Student: Which surface of the target, a YybH family protein from Noviherbaspirillum, does this 64-residue minibinder cover?

Target: MFNKIILSSAFLALSGCASIEMSDAGVRQGMSAFQEAFNRQDSPSLAMVYAEDARLMPSNVPMLAGRAGIQSFWQARFNQGLSHIEKTPIEIQMLGLTAIEMSRYVVTVGERKVQGKDILVWRQGTDGKWRIVADIWNNDHPL

Starting binder: MSKDIKFELEEGEEVVMELETEDGNTLYVLEKGILYVVTPDGKVYVLDLNSKEDLLKWKKRKKN

Computed backbone of the complex, before any changes:
């Protein structure tokens, strides 16, 4: 007679869930909001994914600081044919109320696709939301 | 003129942002796509967007 207390699998799932709750879920929500706003060319909503004091360090462009300048930057790019982004996270490292995201991207500009990689630094605000404080990218190839 | 940088920068490196985490790590964001993390015990890790590797990885810094 075999006692089938086999379902210790539930215990493994529970352990995994606990780890996931202290993990990158808030950052991934911010990444989704970023991509959704970007793909609507909605520069106001996109800018709200950035912290008020955020810095943008585009490939071969001087650094921009502040949410308003970042909104204007993205709006200008959308006006020039930037229309879509697909981001593939490589790693998200959680460091308390700060996180480092490393991703690859493919953006669509007119009929062309441009690939690269980025590093984003995220910070959880007092409202519990994760926002970008630094956004750094390099295209894989010269334009 | 960063007097508080916790490790020696390489020639030509410029820090554009410094952040401290609640875990006691210090993050240095550099203009040229480099990120340093200094742990509370003084170990330095680097992430370099200019790396030719297909996958970005944290590397322990050998200098200091």
């Amino acid at each position: 007679m075999f006692n089938k207390i086999i379902l210790s699998s539930a215990f493994l799932a529970l352990s995994g869930c606990a780890s996931i709750e202290m993990s990158d879920a808030g950052v991934r929500q911010g990444m989704s909001a970023f991509q959704e706003a970007f793909n609507r060319q909605d520069s106001p909503s996109l800018a709200m994914v950035y912290a008020e004091d955020a810095r943008l360090m585009p490939s071969n462009v001087p650094m921009l600081a502040g949410r308003a300048g970042i909104q204007s930057f993205w709006q200008a790019r959308f006006n020039q044919g930037l229309s879509h982004i697909e981001k593939t996270p490589i790693e998200i490292q959680m460091l308390g109320l700060t996180a480092i995201e490393m991703s690859r991207y493919v953006v669509t500009v007119g009929e062309r696709k441009v690939q690269g990689k980025d590093i984003l630094v995220w910070r959880q605000g007092t409202d519990g939301k994760w926002r970008i404080v630094a956004d750094i990218w390099n295209n894989d190839h010269p334009l | 003129m960063s007097k508080d940088i916790k490790f020696e920068l390489e020639e030509g490196e410029e820090v554009v942002m410094e952040l401290e985490t609640e875990d006691g790590n210090t993050l240095y964001v550099l203009e040229k796509g480099i990120l340093y993390v200094v742990t509370p015990d003084g170990k330095v890790y680097v992430l370099d967007l200019n790396s030719k590797e297909d996958l970005l990885k944290w590397k322990k810094r050998k200098k200091n």

Tutor: It covers a largely hydrophobic face of the target's strands, including M57, I100, M102, I119, V121 and I136, with polar Q93 and N138 offering hydrogen bonds. All structures and outcomes here are computed, not measured. Each step changes the template, the best design so far.

Student: Binder loop residue E22 rests against target L97, and L30 in strand 2 grazes target M57. Before I order E22L with L30Y, does the pair hurt binding?

Tutor: Yes, predicted binding suffers. The variant has no reliable placement on the target, and neither change can be blamed alone.

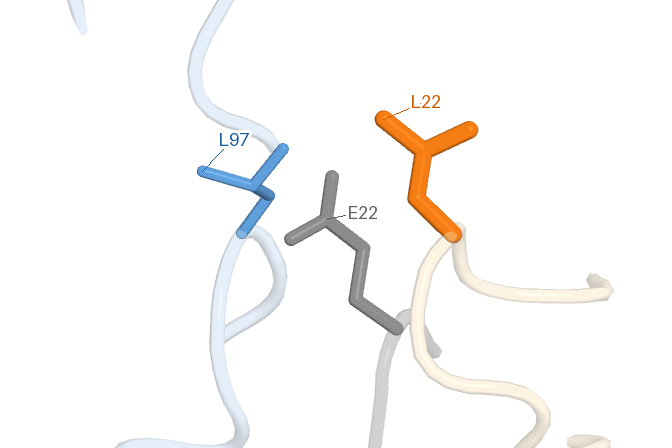
E22L beside target L97, with the old side chain gray, the new one orange and target residues blue. These views use one predicted model apiece and draw its polar contacts as dashes; the text goes by what most predictions agree on, which may be fewer bonds.

Student: L27, in binder strand 2, touches target I100. Does L27Y sacrifice binding strength?

Tutor: Yes, modelled strength drops, and the binding pose is uncertain. Tyrosine may be too large or polar for this hydrophobic patch.

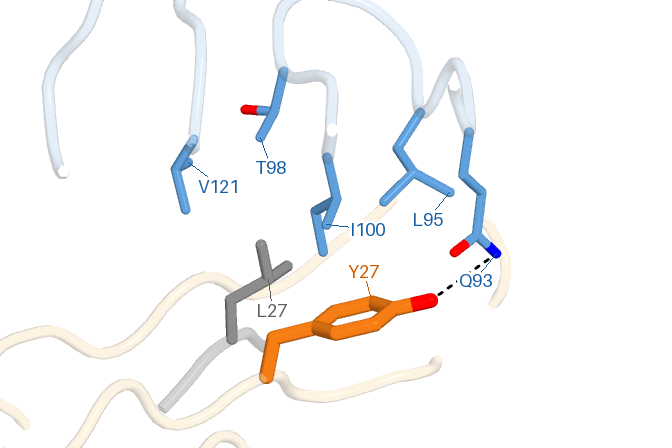
L27Y among target Q93, L95, T98, I100 and V121.

Student: Returning to the positions by target L97 and M57, does E22R with L30T bring stronger binding than the template's?

Tutor: No, predicted binding weakens. With no dependable pose, contacts cannot explain why.

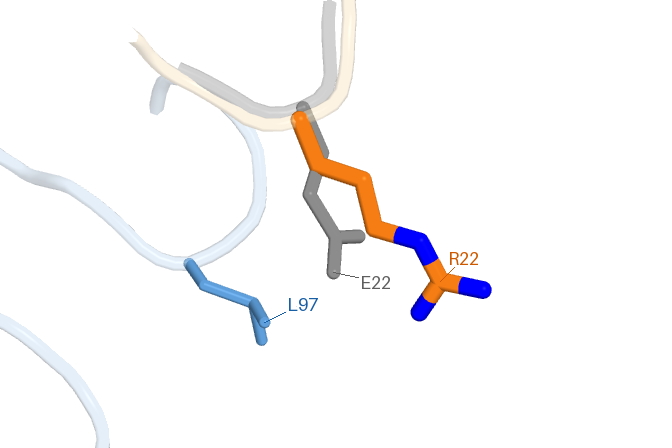
E22R near target L97, with the variant laid onto the earlier pose.

Student: L19, in binder strand 1, meets target V121. If the binder carried L19I, would binding get stronger?

Tutor: Yes, it is predicted to, and this becomes the template. I19 still meets target V121. Isoleucine's beta-branched shape suits strands, so it may steady this one while preserving the hydrophobic contact.

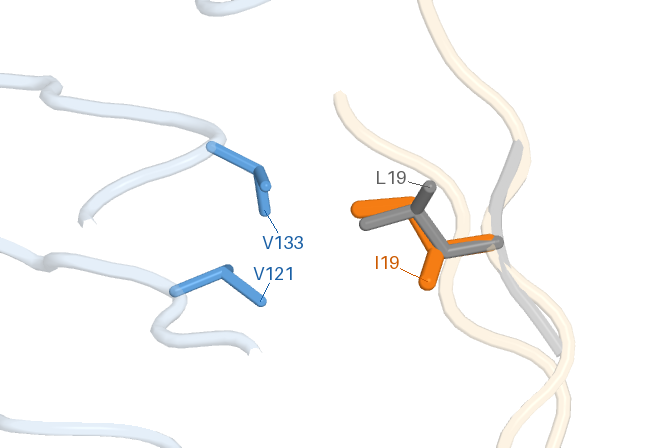
L19I near target V121 and V133, with the old binder laid onto the new pose.

Student: Binder E20 in strand 1 has no lasting target contact, and G33 in strand 3 brushes target I136. Is the E20D, G33K variant predicted to be the better binder?

Tutor: Yes, predicted better, and both changes carry forward. D20 stays out of contact. K33 lies against target M57 and I136 and hydrogen-bonds to target N138 and the backbone of target M57, P58 and W137, while binder L35 loses target I119. Lysine plausibly suits this spot because its hydrocarbon stem can pack while its amine reaches carbonyls, though its effect is not isolated.

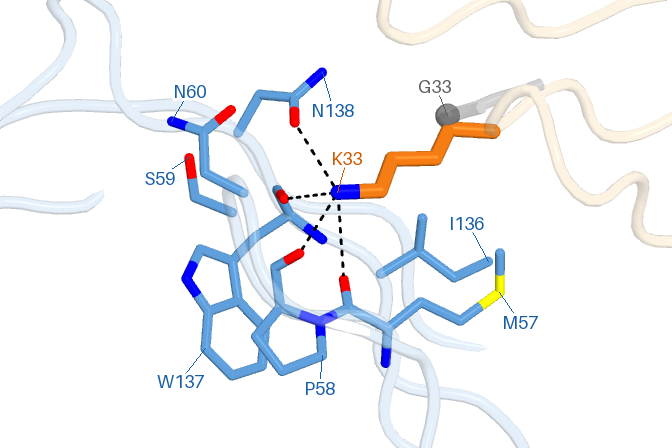
G33K among target M57, P58, I136, W137 and N138.

Student: Binder loop residue L49 nestles among target K117, D118, I119, I136, W137 and N138, while E22 touches target L97. For my report, what is the expected effect of E22D with L49Y?

Tutor: Binding is expected to diminish greatly, and no convincing pose emerges. Tyrosine may overcrowd the leucine's site, but the shorter aspartate could also matter.

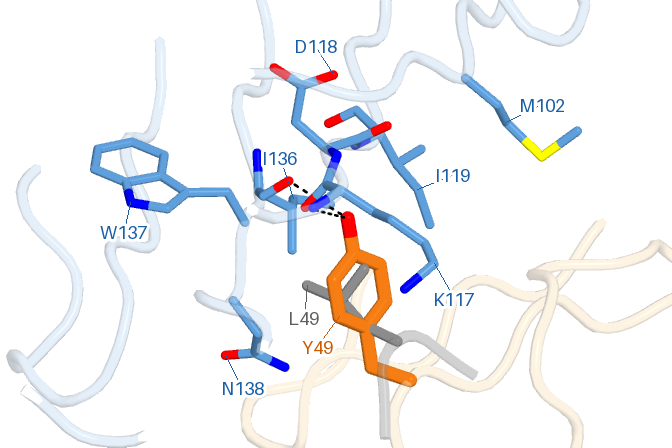
L49Y among target K117, D118, I119, I136, W137 and N138.

Student: L47, in binder strand 4, sits on target M102 and I119, and loop residue D54 skims target K117. Before I order L47M with D54E, does it hurt binding?

Tutor: Yes, predicted binding suffers badly. M47 keeps both partners, and E54 has no steady one. Binder I19 loses target V121, and L35 trades target I100 for I119. Flexible methionine may pack less firmly, but the contacts hardly explain so large a drop.

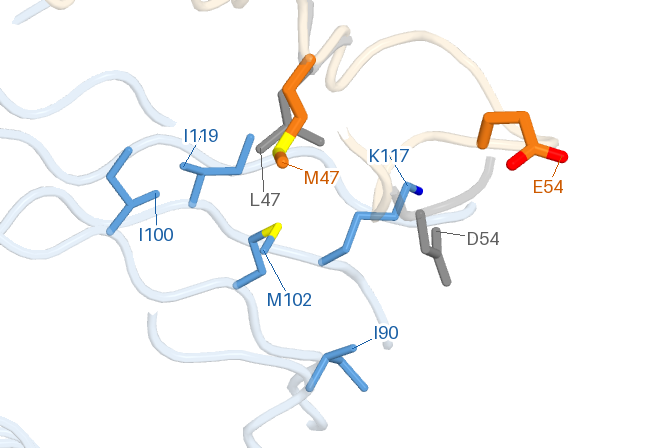
L47M and D54E with target I90, I100, M102, K117 and I119.

Student: Binder E18 in strand 1 makes no steady contact, and V37 in strand 3 just reaches target I100. Does E18D with V37L sacrifice strength?

Tutor: No, computed strength improves, making this the template. D18 remains unengaged, and L37 grazes target Q93 and L95. Binder L56 gains target K117, and W58 gains a hydrogen bond to target Q93. The larger leucine may adjust how the binder sits, though the changes are not separated. Binder I19 and L35 shift just as in the previous step, so those shifts explain neither outcome.

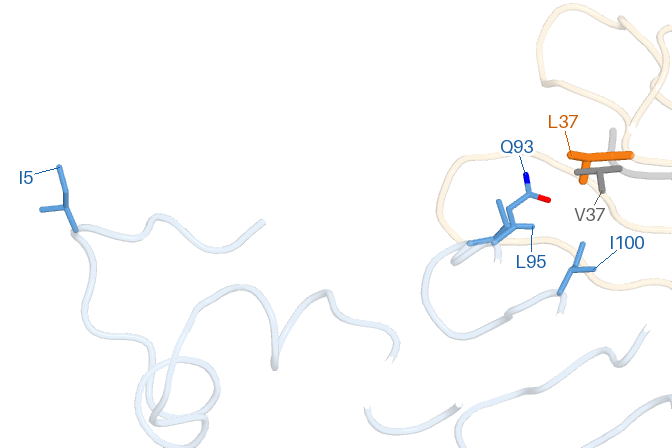
V37L near target Q93, L95 and I100.

Student: Binder L47 touches target M102 and I119, and loop residue N50 hydrogen-bonds to target N138. Does L47F with N50T bring stronger binding?

Tutor: No, predicted binding weakens sharply. F47 keeps the same partners, T50 only brushes target N138, and contacts along binder strand 1 rearrange. The lost hydrogen bond or an ill-fitting ring could be responsible.

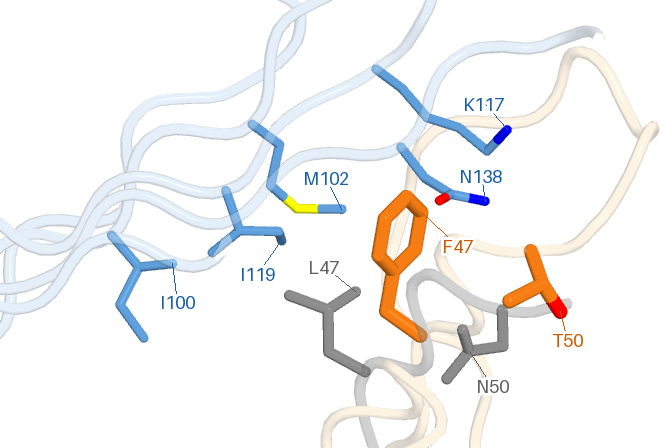
L47F and N50T with target M102, I119 and N138.

Student: Neither N25 in binder strand 2 nor loop residue K60 holds on to the target. Would N25T with K60P make binding stronger?

Tutor: No, modelled binding stays about the same, so the template stands. T25 picks up target L95 without evident benefit. Binder strand 1 rearranges as in the previous step, suggesting that this rearrangement is not what costs that variant.

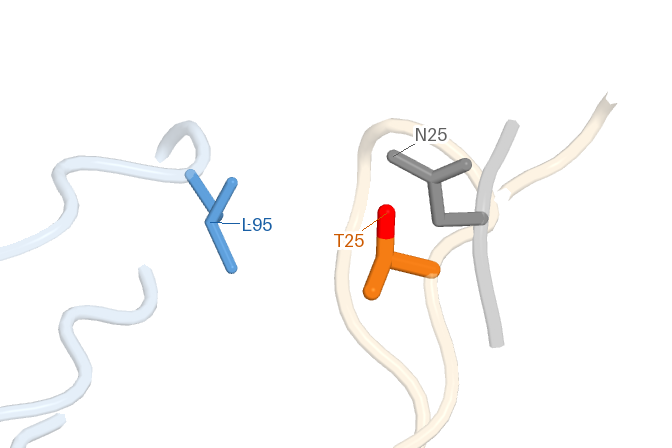
N25T beside target L95.

Student: L35, in binder strand 3, contacts target I119. Loop residue W58 leans on target I100 and hydrogen-bonds to target Q93. Is the L35I, W58R variant predicted to be better?

Tutor: No, predicted far worse, with no trustworthy pose. Arginine probably cannot replace tryptophan's broad hydrophobic ring, although isoleucine's different branching may also disturb packing.

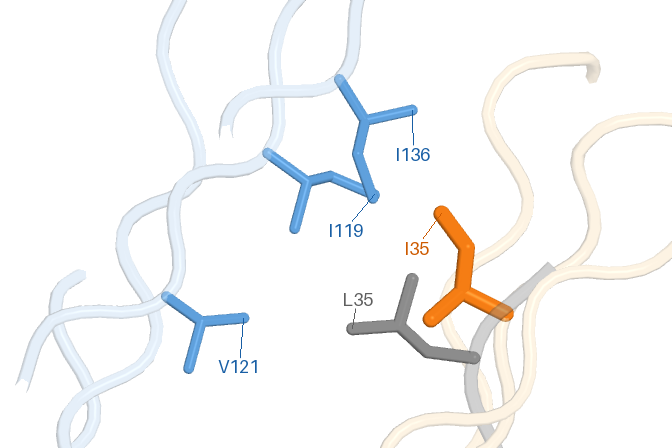
L35I near target I119, V121 and I136.

Student: Binder L27 now touches target I100 and V121, and loop residue L56 touches target M102, K117 and I119. Briefly, what should I expect from L27F with L56P?

Tutor: Binding is expected to diminish greatly. F27 exchanges target V121 for L95, and P56 loses target I119. New contacts elsewhere, including a backbone hydrogen bond between binder D54 and target R104, do not compensate. Proline may distort the loop, and L27Y already suggests that a ring fits position 27 poorly.

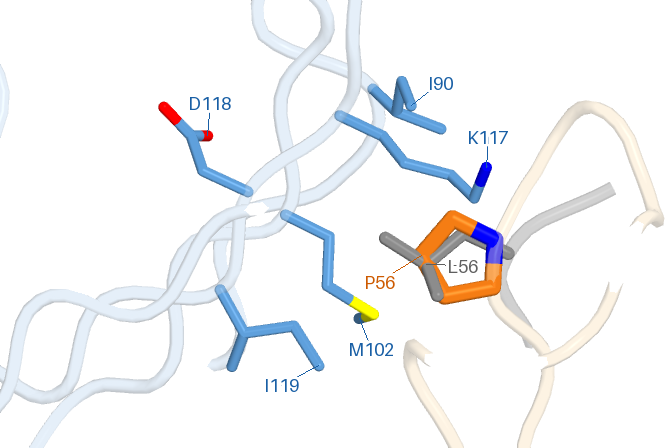
L56P near target M102, K117 and I119.

Student: Binder loop residue E11 has no stable target contact. Before I order E11P, does it hurt binding?

Tutor: No, it is essentially neutral in the prediction, and the template stays. P11 is also unengaged, which probably explains the tolerance. Binder L49 gains target D118 but loses a backbone hydrogen bond with target N138.

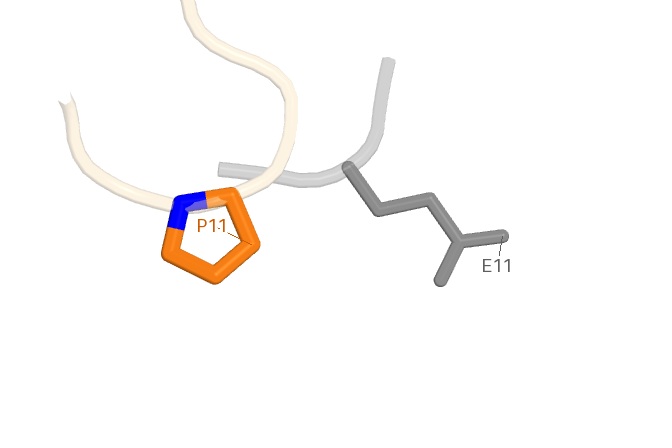
E11P, with no target residue close enough to draw.

Student: Does L35Y, replacing the binder leucine against target I119, sacrifice strength?

Tutor: Yes, predicted strength falls steeply, and the binder has no settled placement. This single change shows that position 35 matters, probably because its hydrophobic site cannot accommodate a bulky ring with a hydroxyl.

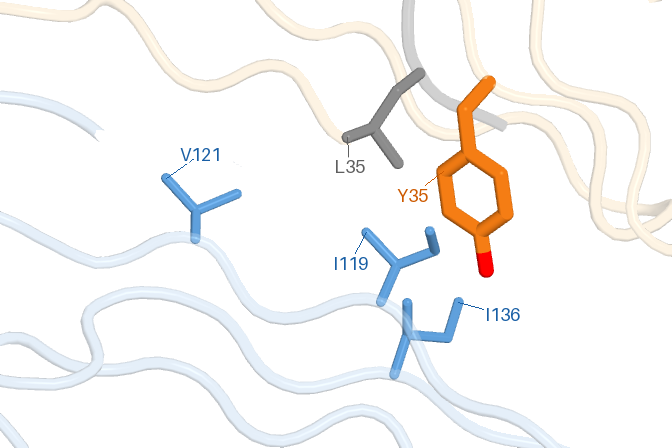
L35Y near target I119, V121 and I136.

Student: Binder E8, like E11, is a loop residue without a steady target partner. Does E8P with E11P bring stronger binding?

Tutor: No, computed binding roughly matches the template, which is retained. Neither proline engages the target, and any loop stiffening seems to add nothing.

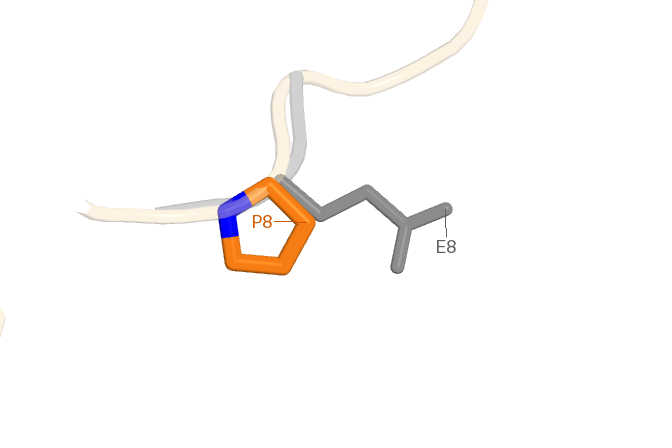
E8P, with no target residue near enough to show.

Student: T21, in binder strand 1, rests on target L95, and E22 on target L97. If the binder carried T21E and E22Q, would binding get stronger?

Tutor: No, it is predicted to weaken greatly, leaving the pose unresolved. A charge beside hydrophobic target L95 may be costly. Every replacement of binder E22 also accompanies a decline, though always alongside another change.

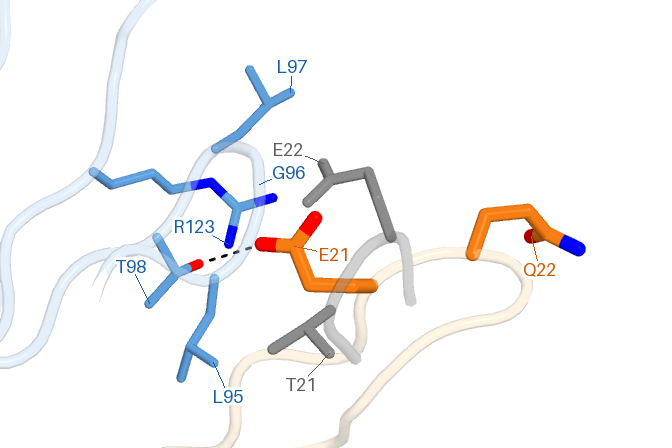
T21E and E22Q near target L95, G96, L97, T98 and R123.

Student: Which design comes out best overall?

Tutor: The template carrying E18D, L19I, E20D, G33K and V37L. It is predicted to bind far better than the start, with a confidently modelled interface.

Final binder: MSKDIKFELEEGEEVVMDIDTEDGNTLYVLEKKILYLVTPDGKVYVLDLNSKEDLLKWKKRKKN

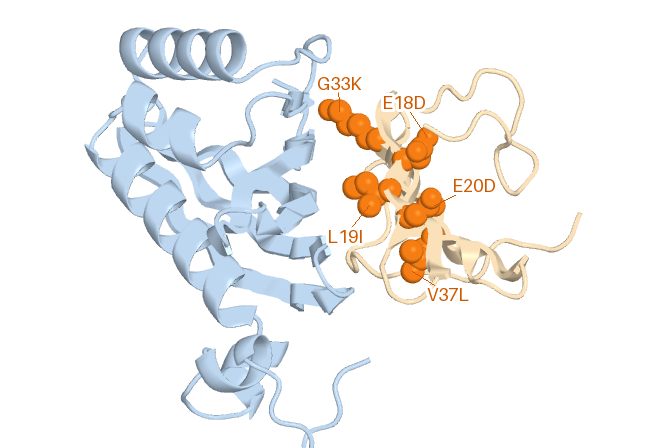
The final complex, with the target pale blue, the binder pale orange and side chains that differ from the start as orange spheres.

Student: What does this target want from a binder?

Tutor: The predictions favor aliphatic side chains against its hydrophobic strands: binder I19, L27 on target I100 and V121, and L35, L47, L49 and L56 around target I119. Binder I19 ends up against target R123, so its benefit may lie more in shape than in one contact.

Around that core, they favor hydrogen-bonding side chains: binder K33 reaching the target backbone and N138, binder N50 also meeting target N138, and binder W58 meeting target Q93. They also favor keeping binder T21 and E22 against target L95 and L97. Much of this rests on paired changes.

The clearest thing to avoid is tyrosine at binder position 27 or 35. Aromatic rings at 47 and 49, methionine at 47 and proline at 56 are suspect, while prolines at the unengaged loop positions 8, 11 and 60 make little predicted difference.